A tryptophan on one of the target's strands is the landmark of this site, with hydrophobic side chains, acidic residues and arginines spread across the surrounding surface. The target is a bacterial [ribosomal protein bS18]-alanine N-acetyltransferase.

Target sequence: MEKATKYEIDYMRPVDLDEIVAIENVSFPSPWPRRIFEREIEALNSYKRVIRISGIVIAYIVTWTIHDEVHILNVAVHPDFRKIGLGEMLLRDCISLSKETGLKYAILEVRTSNIVAIKLYEKIGFRTMRLRKKYYSDNGEDAYVMMHELESYES

The starting design is a 71-residue minibinder that meets the target with its second and third helices.

Starting sequence: MSLEDLLEEFEDEEERKEFESRFESYLAFFRRQFEIFGDPKQLLNKLQSMWEYFFPDQWEEVEEIFEEEVQ

The predicted pose of the binder on its target:
Amino acid sequence: MEKATKYEIDYMRPVDLDEIVAIENVSFPSPWPRRIFEREIEALNSYKRVIRISGIVIAYIVTWTIHDEVHILNVAVHPDFRKIGLGEMLLRDCISLSKETGLKYAILEVRTSNIVAIKLYEKIGFRTMRLRKKYYSDNGEDAYVMMHELESYES
Amino acid sequence: MSLEDLLEEFEDEEERKEFESRFESYLAFFRRQFEIFGDPKQLLNKLQSMWEYFFPDQWEEVEEIFEEEVQ
């Protein structure tokens, strides 16, 4: 009989790197090399998480914290597990922790052609604040810079 | 131009302290990432967008200071 799949967010660990790099290489035109992930695991001002199923990494997020800002640098989901909300799950966990720790802003860049991601970010609370021309060096594509202010009032 | 010169442009003490604190945080981050990547251009472009959200008038001076710090 069908059993609910339990997706758990956990800390990124060095043993995850083979699986992370495999996902990275099929997810982006200009993937991060392994050494960048190795450096980010050691960083103190970096929120780094994975989602595992049966011990296998299927999604990850890497961020930087600068002053009161969390910069979302990389978020990816294994191709076979896309469109079931795992990217949203990681982003909302990051934002929840950022609010708890007193951060005021979340920021990311996204290709202007990536309508699906843009709509997801808007759903979460990001808004476009700037267009950066020719931001992506692989094909000269523009980026939207999107920001989510992390505090809100009741209306 | 120096950080001290930029700080003199602020009359409000709270705004000056915020500028200085954010500047120091951005500089520390920039130095760390420059050690990894060795190419400041994309990193400066990323930092510019949020810096200009807070302090729209001083990015050229800030950028120049950051570049000098890694040469």

Every structure and binding effect here is a computational prediction, not a laboratory measurement. Each mutant is made from the best design so far, called the incumbent, and compared with it. Replacements are always in the binder.

Q: Real talk, is Glu52→Asp bad news for binding?

A: Yes, predicted binding suffers. Glu52, in helix 3, forms a salt bridge with target Arg130. Aspartate has the same charge but is one carbon shorter and only grazes the arginine, so reach probably matters here. The starting design remains the incumbent.

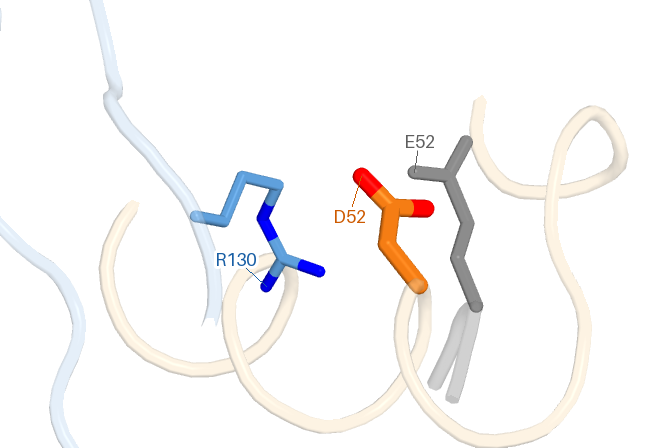
Glu52→Asp beside target Arg130, with the old side chain in gray, the new one in orange and the target in blue. Dashes in these pictures mark polar contacts in a single prediction; a bond that most other predictions lack is treated as absent in the text.

Q: Could you help me understand how Gln33→Ile with Met50→Ala affects recognition of the target?

A: Predicted recognition suffers. In helix 2, Ile33 rests against target Trp64 as glutamine does. In helix 3, Met50 nestles among target Glu69, Tyr105, Ile107, Met129 and Met147, a patch that alanine can hardly reach. Lost packing is a plausible cost, but this mutant cannot separate the two replacements. Neither is kept.

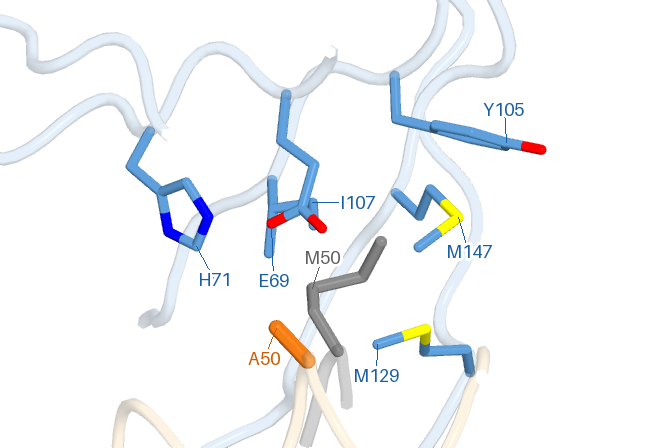
Met50→Ala among target Glu69, His71, Tyr105, Ile107, Met129 and Met147.

Q: Good or bad for binding: Gln33→Ile alone?

A: Very bad, by prediction. This time isoleucine loses its hold on target Trp64, while binder Ser49 and Met50 lose target Val145 and Tyr105, respectively. The branched side chain may fit poorly, though the contacts do not explain why it fares worse alone than with Met50→Ala. Gln33 stays.

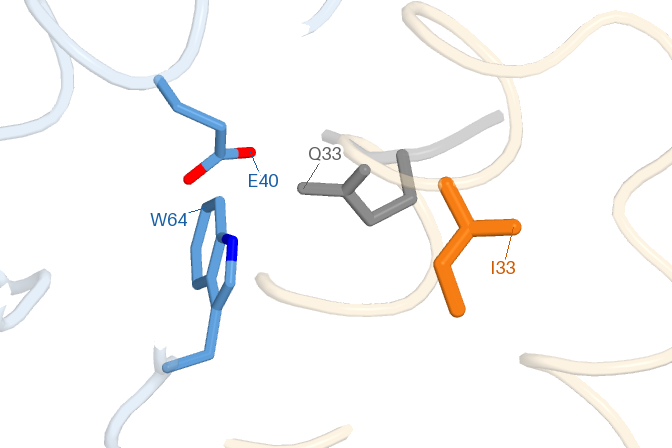
Gln33→Ile near target Glu40 and Trp64.

Q: What's the binding verdict on Arg22→Asn with Arg32→Val?

A: Unfavorable: much weaker predicted binding, with no reliable placement on the target. Both positions lie in helix 2. The incumbent's Arg22 leans on target His67 and forms salt bridges with Asp68 and Glu69, whereas its Arg32 only brushes target Ala43 and Trp64. Losing the salt bridges is the likelier cause, but it is not isolated. The incumbent stands.

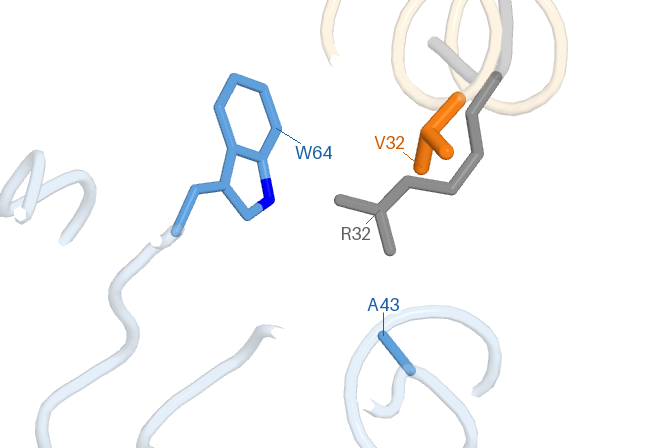
Arg32→Val, overlaid on the earlier design's pose, near target Ala43 and Trp64.

Q: Might you tell me whether Lys46→Arg makes this a weaker binder?

A: Not weaker, just about equivalent in the prediction. Both side chains reach from helix 3 to form a salt bridge with target Glu109. Arginine trades packing against target Trp64 and His71 for Leu73 and Glu109, suggesting that the charge matters more than the exact neighbours. Lys46 is retained.

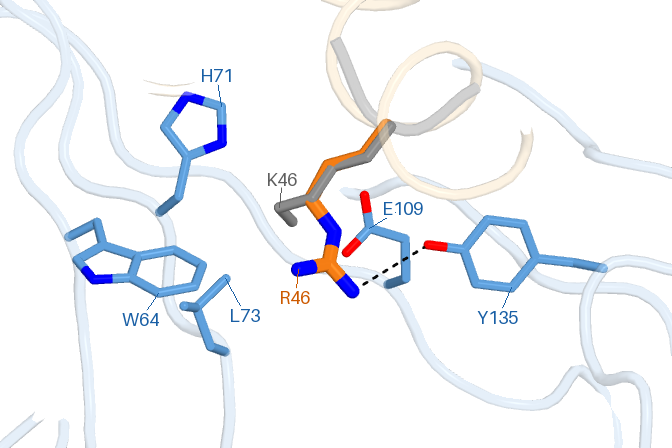
Lys46→Arg among target Trp64, His71, Leu73, Glu109 and Tyr135.

Q: Up, down, or flat: binding after Ser21→Asn and Ser25→Asn?

A: Down, as computed. Both asparagines in helix 2 settle against target His67, and Asn25 hydrogen-bonds to it. However, binder Glu18 loses its own bond to that histidine, and contacts farther away are both gained and lost. The larger side chains may rearrange the interface without improving it. Both serines stay.

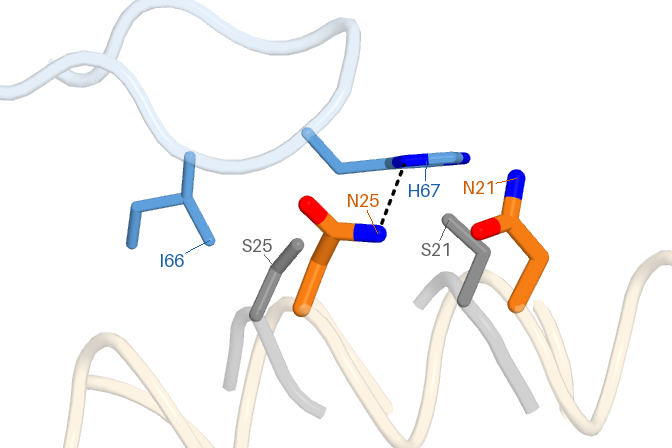
Ser21→Asn and Ser25→Asn beside target Ile66 and His67.

Q: Real talk, are Ser21→Asn, Ser25→Leu and Phe29→Ile bad news for binding?

A: Yes, predicted binding suffers badly, and no dependable complex emerges. In the incumbent, Ser21 and Ser25 face target His67, and Phe29 lies against target Trp64 and Ile66. Reshaping this much of helix 2 may spoil its fit, but no single replacement can be blamed. None is kept.

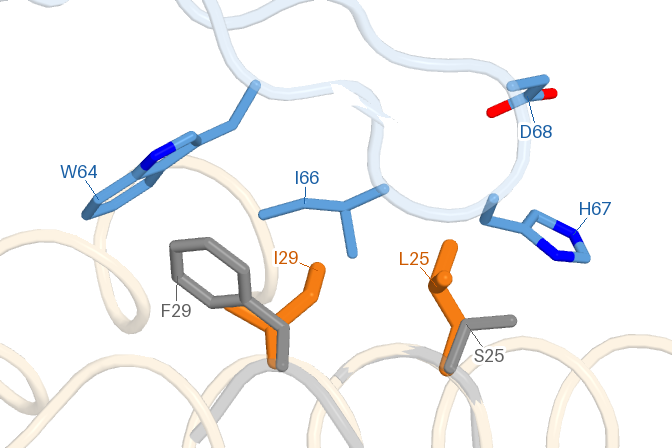
Phe29→Ile and Ser25→Leu, overlaid on the earlier pose, near target Trp64, Ile66, His67 and Asp68.

Q: How do Glu18→Phe, Leu47→Asn and Phe54→Tyr affect recognition?

A: Predicted recognition suffers greatly, leaving the binder's position uncertain. Phenylalanine cannot supply the hydrogen bond that Glu18, in helix 2, makes to target His67. In helix 3, Leu47 skims target Ile66 and Phe54 rests on target Tyr105, and both become more polar. Any of these changes could contribute, and all are dropped.

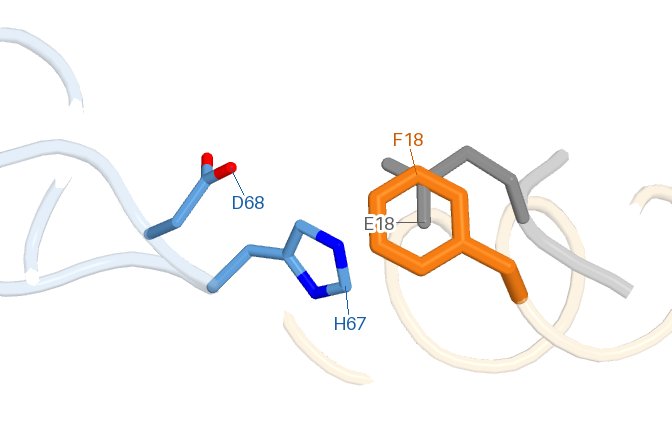
Glu18→Phe, overlaid on the earlier pose, beside target His67 and Asp68.

Q: Good or bad for binding: Arg22→Ser, Phe29→Leu and Ile36→Val?

A: Very bad in the prediction, which finds no convincing bound arrangement. Serine cannot form Arg22's salt bridges to target Asp68 and Glu69. The other replacements shrink helix 2 side chains that meet target Trp64, Ile66 and Arg39. Charge and packing may both be lost, and the incumbent holds.

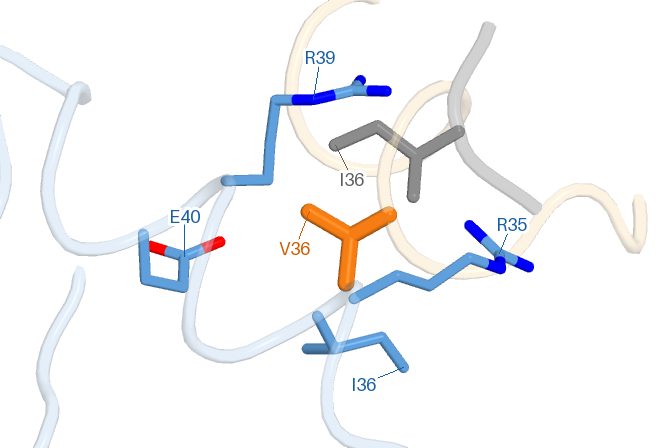
Binder Ile36→Val, overlaid on the earlier pose, near target Arg35, Ile36, Arg39 and Glu40.

Q: What's the binding verdict on Gln48→Tyr, Ser49→Gln and Met50→Lys?

A: Unfavorable: far weaker predicted binding, without a trustworthy pose. In the incumbent's helix 3, Gln48 hydrogen-bonds to target Arg132, Ser49 touches target Val145, and Met50 occupies a mostly hydrophobic patch. Burying lysine's charge there could be costly, although the neighbouring replacements may share the blame. All are discarded.

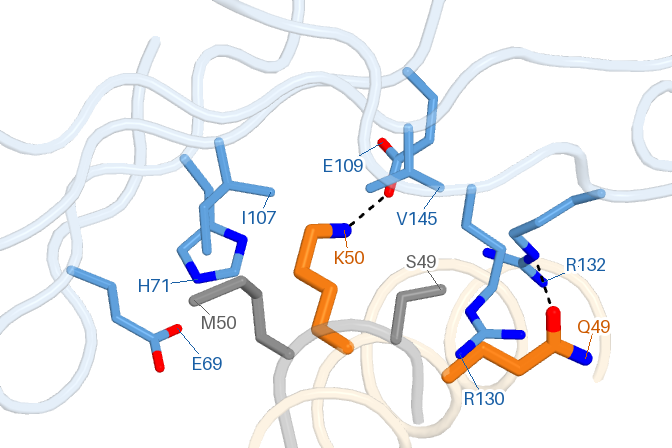
Met50→Lys and Ser49→Gln near target Glu69, Ile107, Glu109, Arg130, Arg132 and Val145.

Q: Would Arg22→Asn with Gln42→Ala make this a weaker binder?

A: Yes, a much weaker binder is predicted, and its placement is unresolved. Gln42, in helix 3, has only a glancing contact with target Tyr135. Suspicion again falls on removing Arg22 from the target's acidic pair, though that replacement is not tested alone. Nothing carries forward.

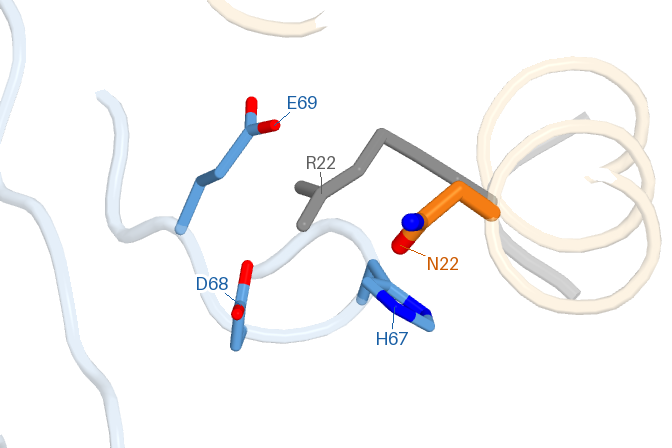
Arg22→Asn, overlaid on the earlier pose, beside target His67, Asp68 and Glu69.

Q: Up, down, or flat: binding after Ser49→Asn?

A: Up, by prediction. Asparagine keeps serine's packing against target Val145 and adds hydrogen bonds to target Glu109, Arg132 and Tyr135, plus a backbone hydrogen bond with Arg130. An amide both donates and accepts hydrogen bonds, which probably suits a spot where helix 3 faces both charges. This mutant becomes the incumbent.

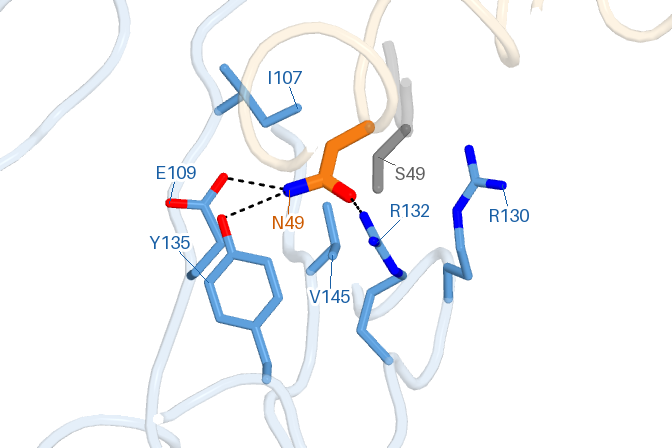
Ser49→Asn among target Glu109, Arg130, Arg132, Tyr135 and Val145.

Q: Real talk, are Arg22→His, Arg32→Tyr and Phe37→Gly bad news for binding?

A: Yes, modelled binding suffers. Along helix 2, His22 hydrogen-bonds to target His67 but gives up the salt bridges, Tyr32 gains packing against target Ala43, and Gly37 loses phenylalanine's contact with target Ile36. The losses apparently outweigh the gains, and the incumbent is unchanged.

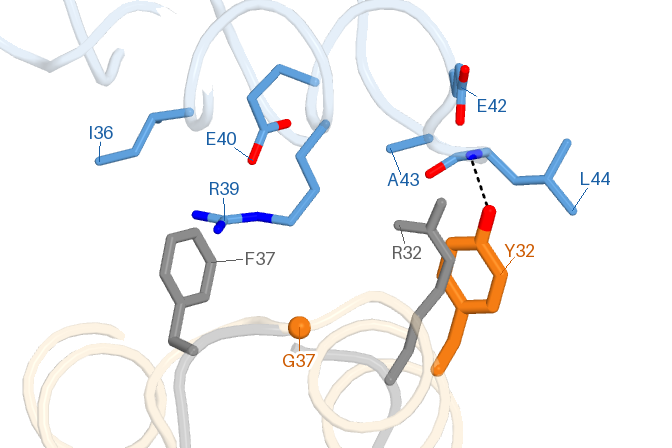
Arg32→Tyr and Phe37→Gly near target Ile36, Arg39, Glu40, Ala43 and Leu44.

Q: Could you explain the effect of Arg22→Lys on recognition?

A: Predicted recognition suffers. Lysine still touches target His67 and pairs with Asp68 and Glu69, so the local contacts do not explain the decline. Farther away, binder Tyr53 loses target Tyr105. Arginine's broad guanidinium group may engage the two acids with better geometry. Arg22 stays.

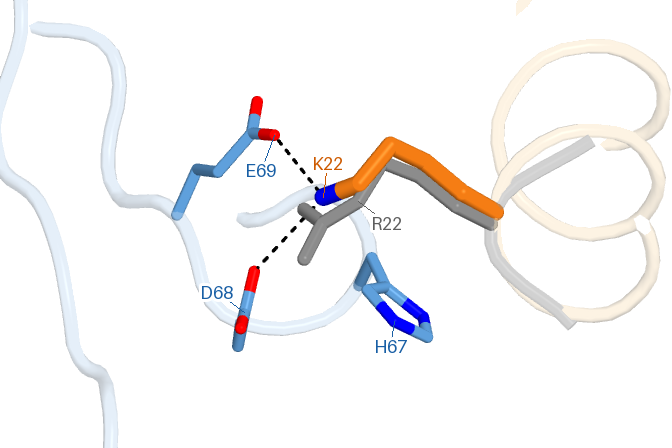
Arg22→Lys beside target His67, Asp68 and Glu69.

Q: Good or bad for binding: Leu43→Thr?

A: Neither good nor bad, as computed. Either side chain in this helix 3 position only grazes target Trp64, which may be why the change is tolerated. Binder Asn45 picks up packing against target Tyr135 without clear benefit. Leu43 remains.

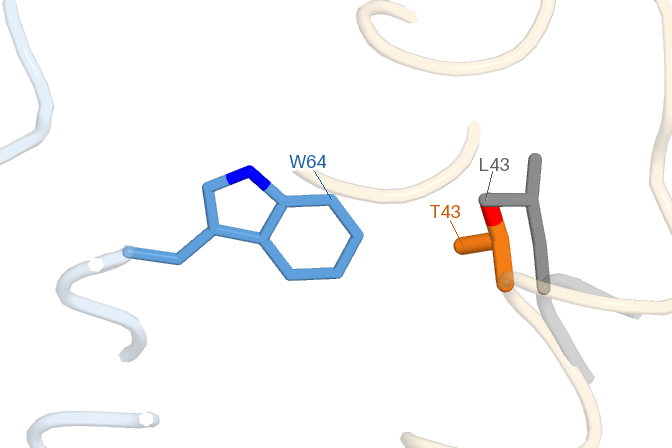
Leu43→Thr near target Trp64.

Q: What's the binding verdict on Phe29→Ala with Arg32→Gln?

A: Favorable: stronger predicted binding. Ala29 keeps contact with target Ile66 while letting go of Trp64. Gln32 hydrogen-bonds to the backbone of target Leu44, which arginine scarcely touches. Binder Ile36 and Phe37 also gain packing against target Ile36 and Trp32, respectively. Less bulk may let helix 2 settle more snugly, but the credit belongs to the pair. Both join Asn49 in the new incumbent.

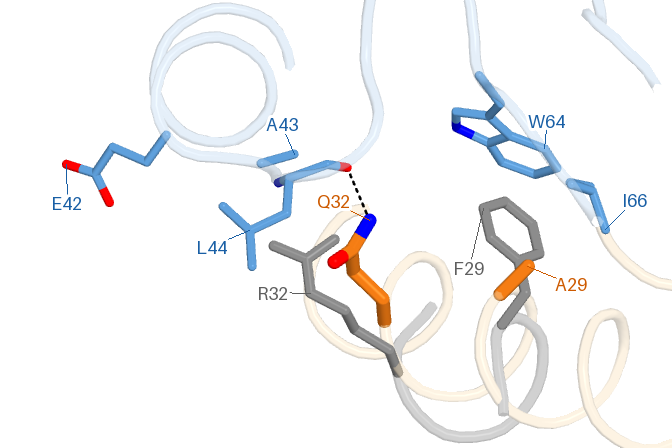
Phe29→Ala and Arg32→Gln near target Ala43, Leu44, Trp64 and Ile66.

Q: Might Gln33→Gly, Glu35→Ala and Leu44→Ala make this a weaker binder?

A: Not weaker; stronger, in fact, by prediction. Gly33 gives up a hydrogen bond to target Glu40 and most contact with Trp64. Binder position 35 only brushes target Arg39 either way, and binder position 44, in helix 3, has no lasting target contact. The gains lie elsewhere: binder Ser25 and Gln32 meet target Ile66 and Ala43, and binder Ile36 makes a backbone hydrogen bond with target Arg39. Smaller side chains may again ease the fit of helix 2. All three replacements enter the incumbent, their separate contributions unknown.

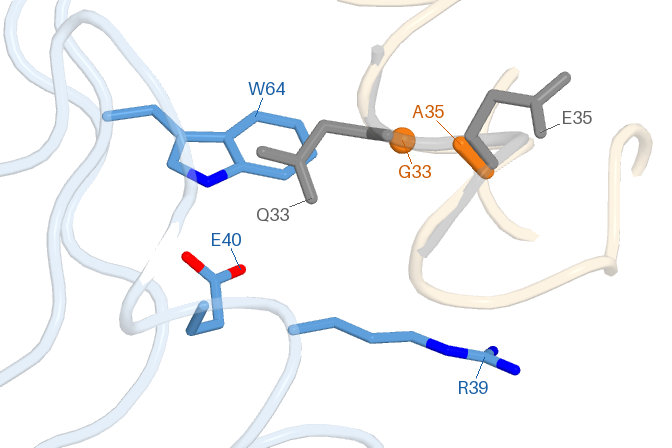
Gln33→Gly and Glu35→Ala near target Arg39, Glu40 and Trp64.

Q: Up, down, or flat: binding after Asn49→Asp?

A: Sharply down in the prediction. Aspartate forms salt bridges with target Arg130 and Arg132 but loses asparagine's hydrogen bonds, including the one to target Glu109. It probably pays for placing a negative charge, with no hydrogen to donate, beside that glutamate. New salt bridges need not mean a better design, and Asn49 stays.

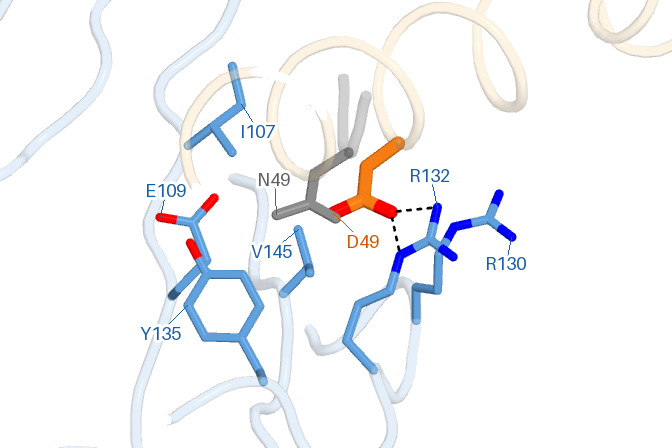
Asn49→Asp among target Glu109, Arg130, Arg132, Tyr135 and Val145.

Q: Real talk, are Arg22→Lys, Lys46→Tyr and Gln48→Thr bad news for binding?

A: Yes, predicted binding suffers severely. Here Lys22 touches target His67 without bridging to Asp68 or Glu69. Tyr46 hydrogen-bonds to target His71 and lies against Leu73 and Glu109, but the salt bridge to Glu109 is gone. Position 48 stays marginal beside target Arg132. Losing charge pairs on both helices is a likely explanation, and none of these replacements is kept.

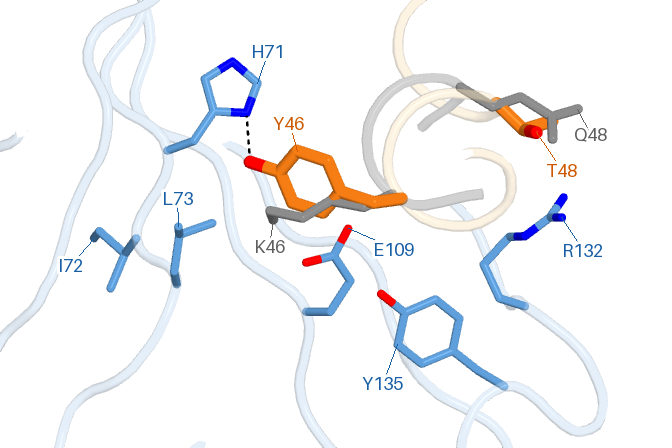
Lys46→Tyr and Gln48→Thr near target His71, Leu73, Glu109, Arg132 and Tyr135.

The best design overall carries Phe29→Ala, Arg32→Gln, Gln33→Gly, Glu35→Ala, Leu44→Ala and Ser49→Asn. Its predicted binding is far better than the starting design's, and its interface is modelled with confidence.

Final sequence: MSLEDLLEEFEDEEERKEFESRFESYLAAFRQGFAIFGDPKQLANKLQNMWEYFFPDQWEEVEEIFEEEVQ

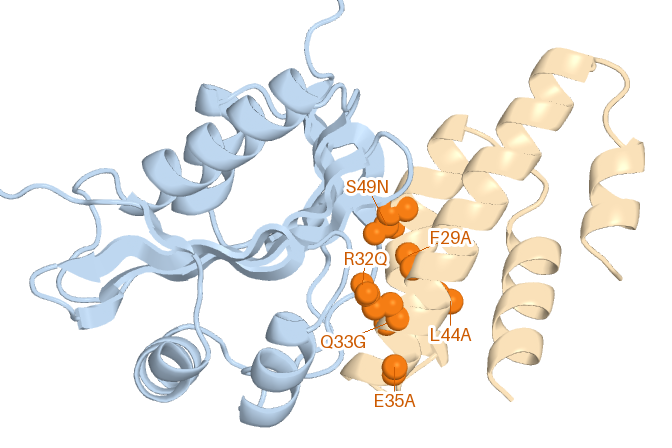
The whole final complex, with the target pale blue, the binder pale orange and the side chains that differ from the start as orange spheres.

On helix 3, the predictions favor a neutral amide at position 49, between target Glu109 and Arg132. They also favor lysine or arginine at 46 for target Glu109, and glutamate at 52, long enough to reach target Arg130. Binder Met50, Tyr53 and Phe54 cover the target's hydrophobic patch of Tyr105, Ile107, Met129 and Met147, although no mutant isolates their individual worth.

On helix 2, the predictions favor arginine at 22, facing target Asp68 and Glu69, with binder Glu18, Ser25 and Tyr26 supplying nearby hydrogen bonds. Small residues at 29 and 33, near target Trp64, and glutamine at 32 are favored in the combinations tried. Binder Ile36 and Phe37 provide hydrophobic packing farther along.

The predictions argue against aspartate at binder position 49 or 52, isoleucine at 33, and even a conservative lysine at 22. Putting a charge at 50 or removing the one at 46 also looks risky, though that evidence comes only from combined replacements. This target appears to favor well-matched polar partners, a covered hydrophobic patch and little bulk in the middle of helix 2.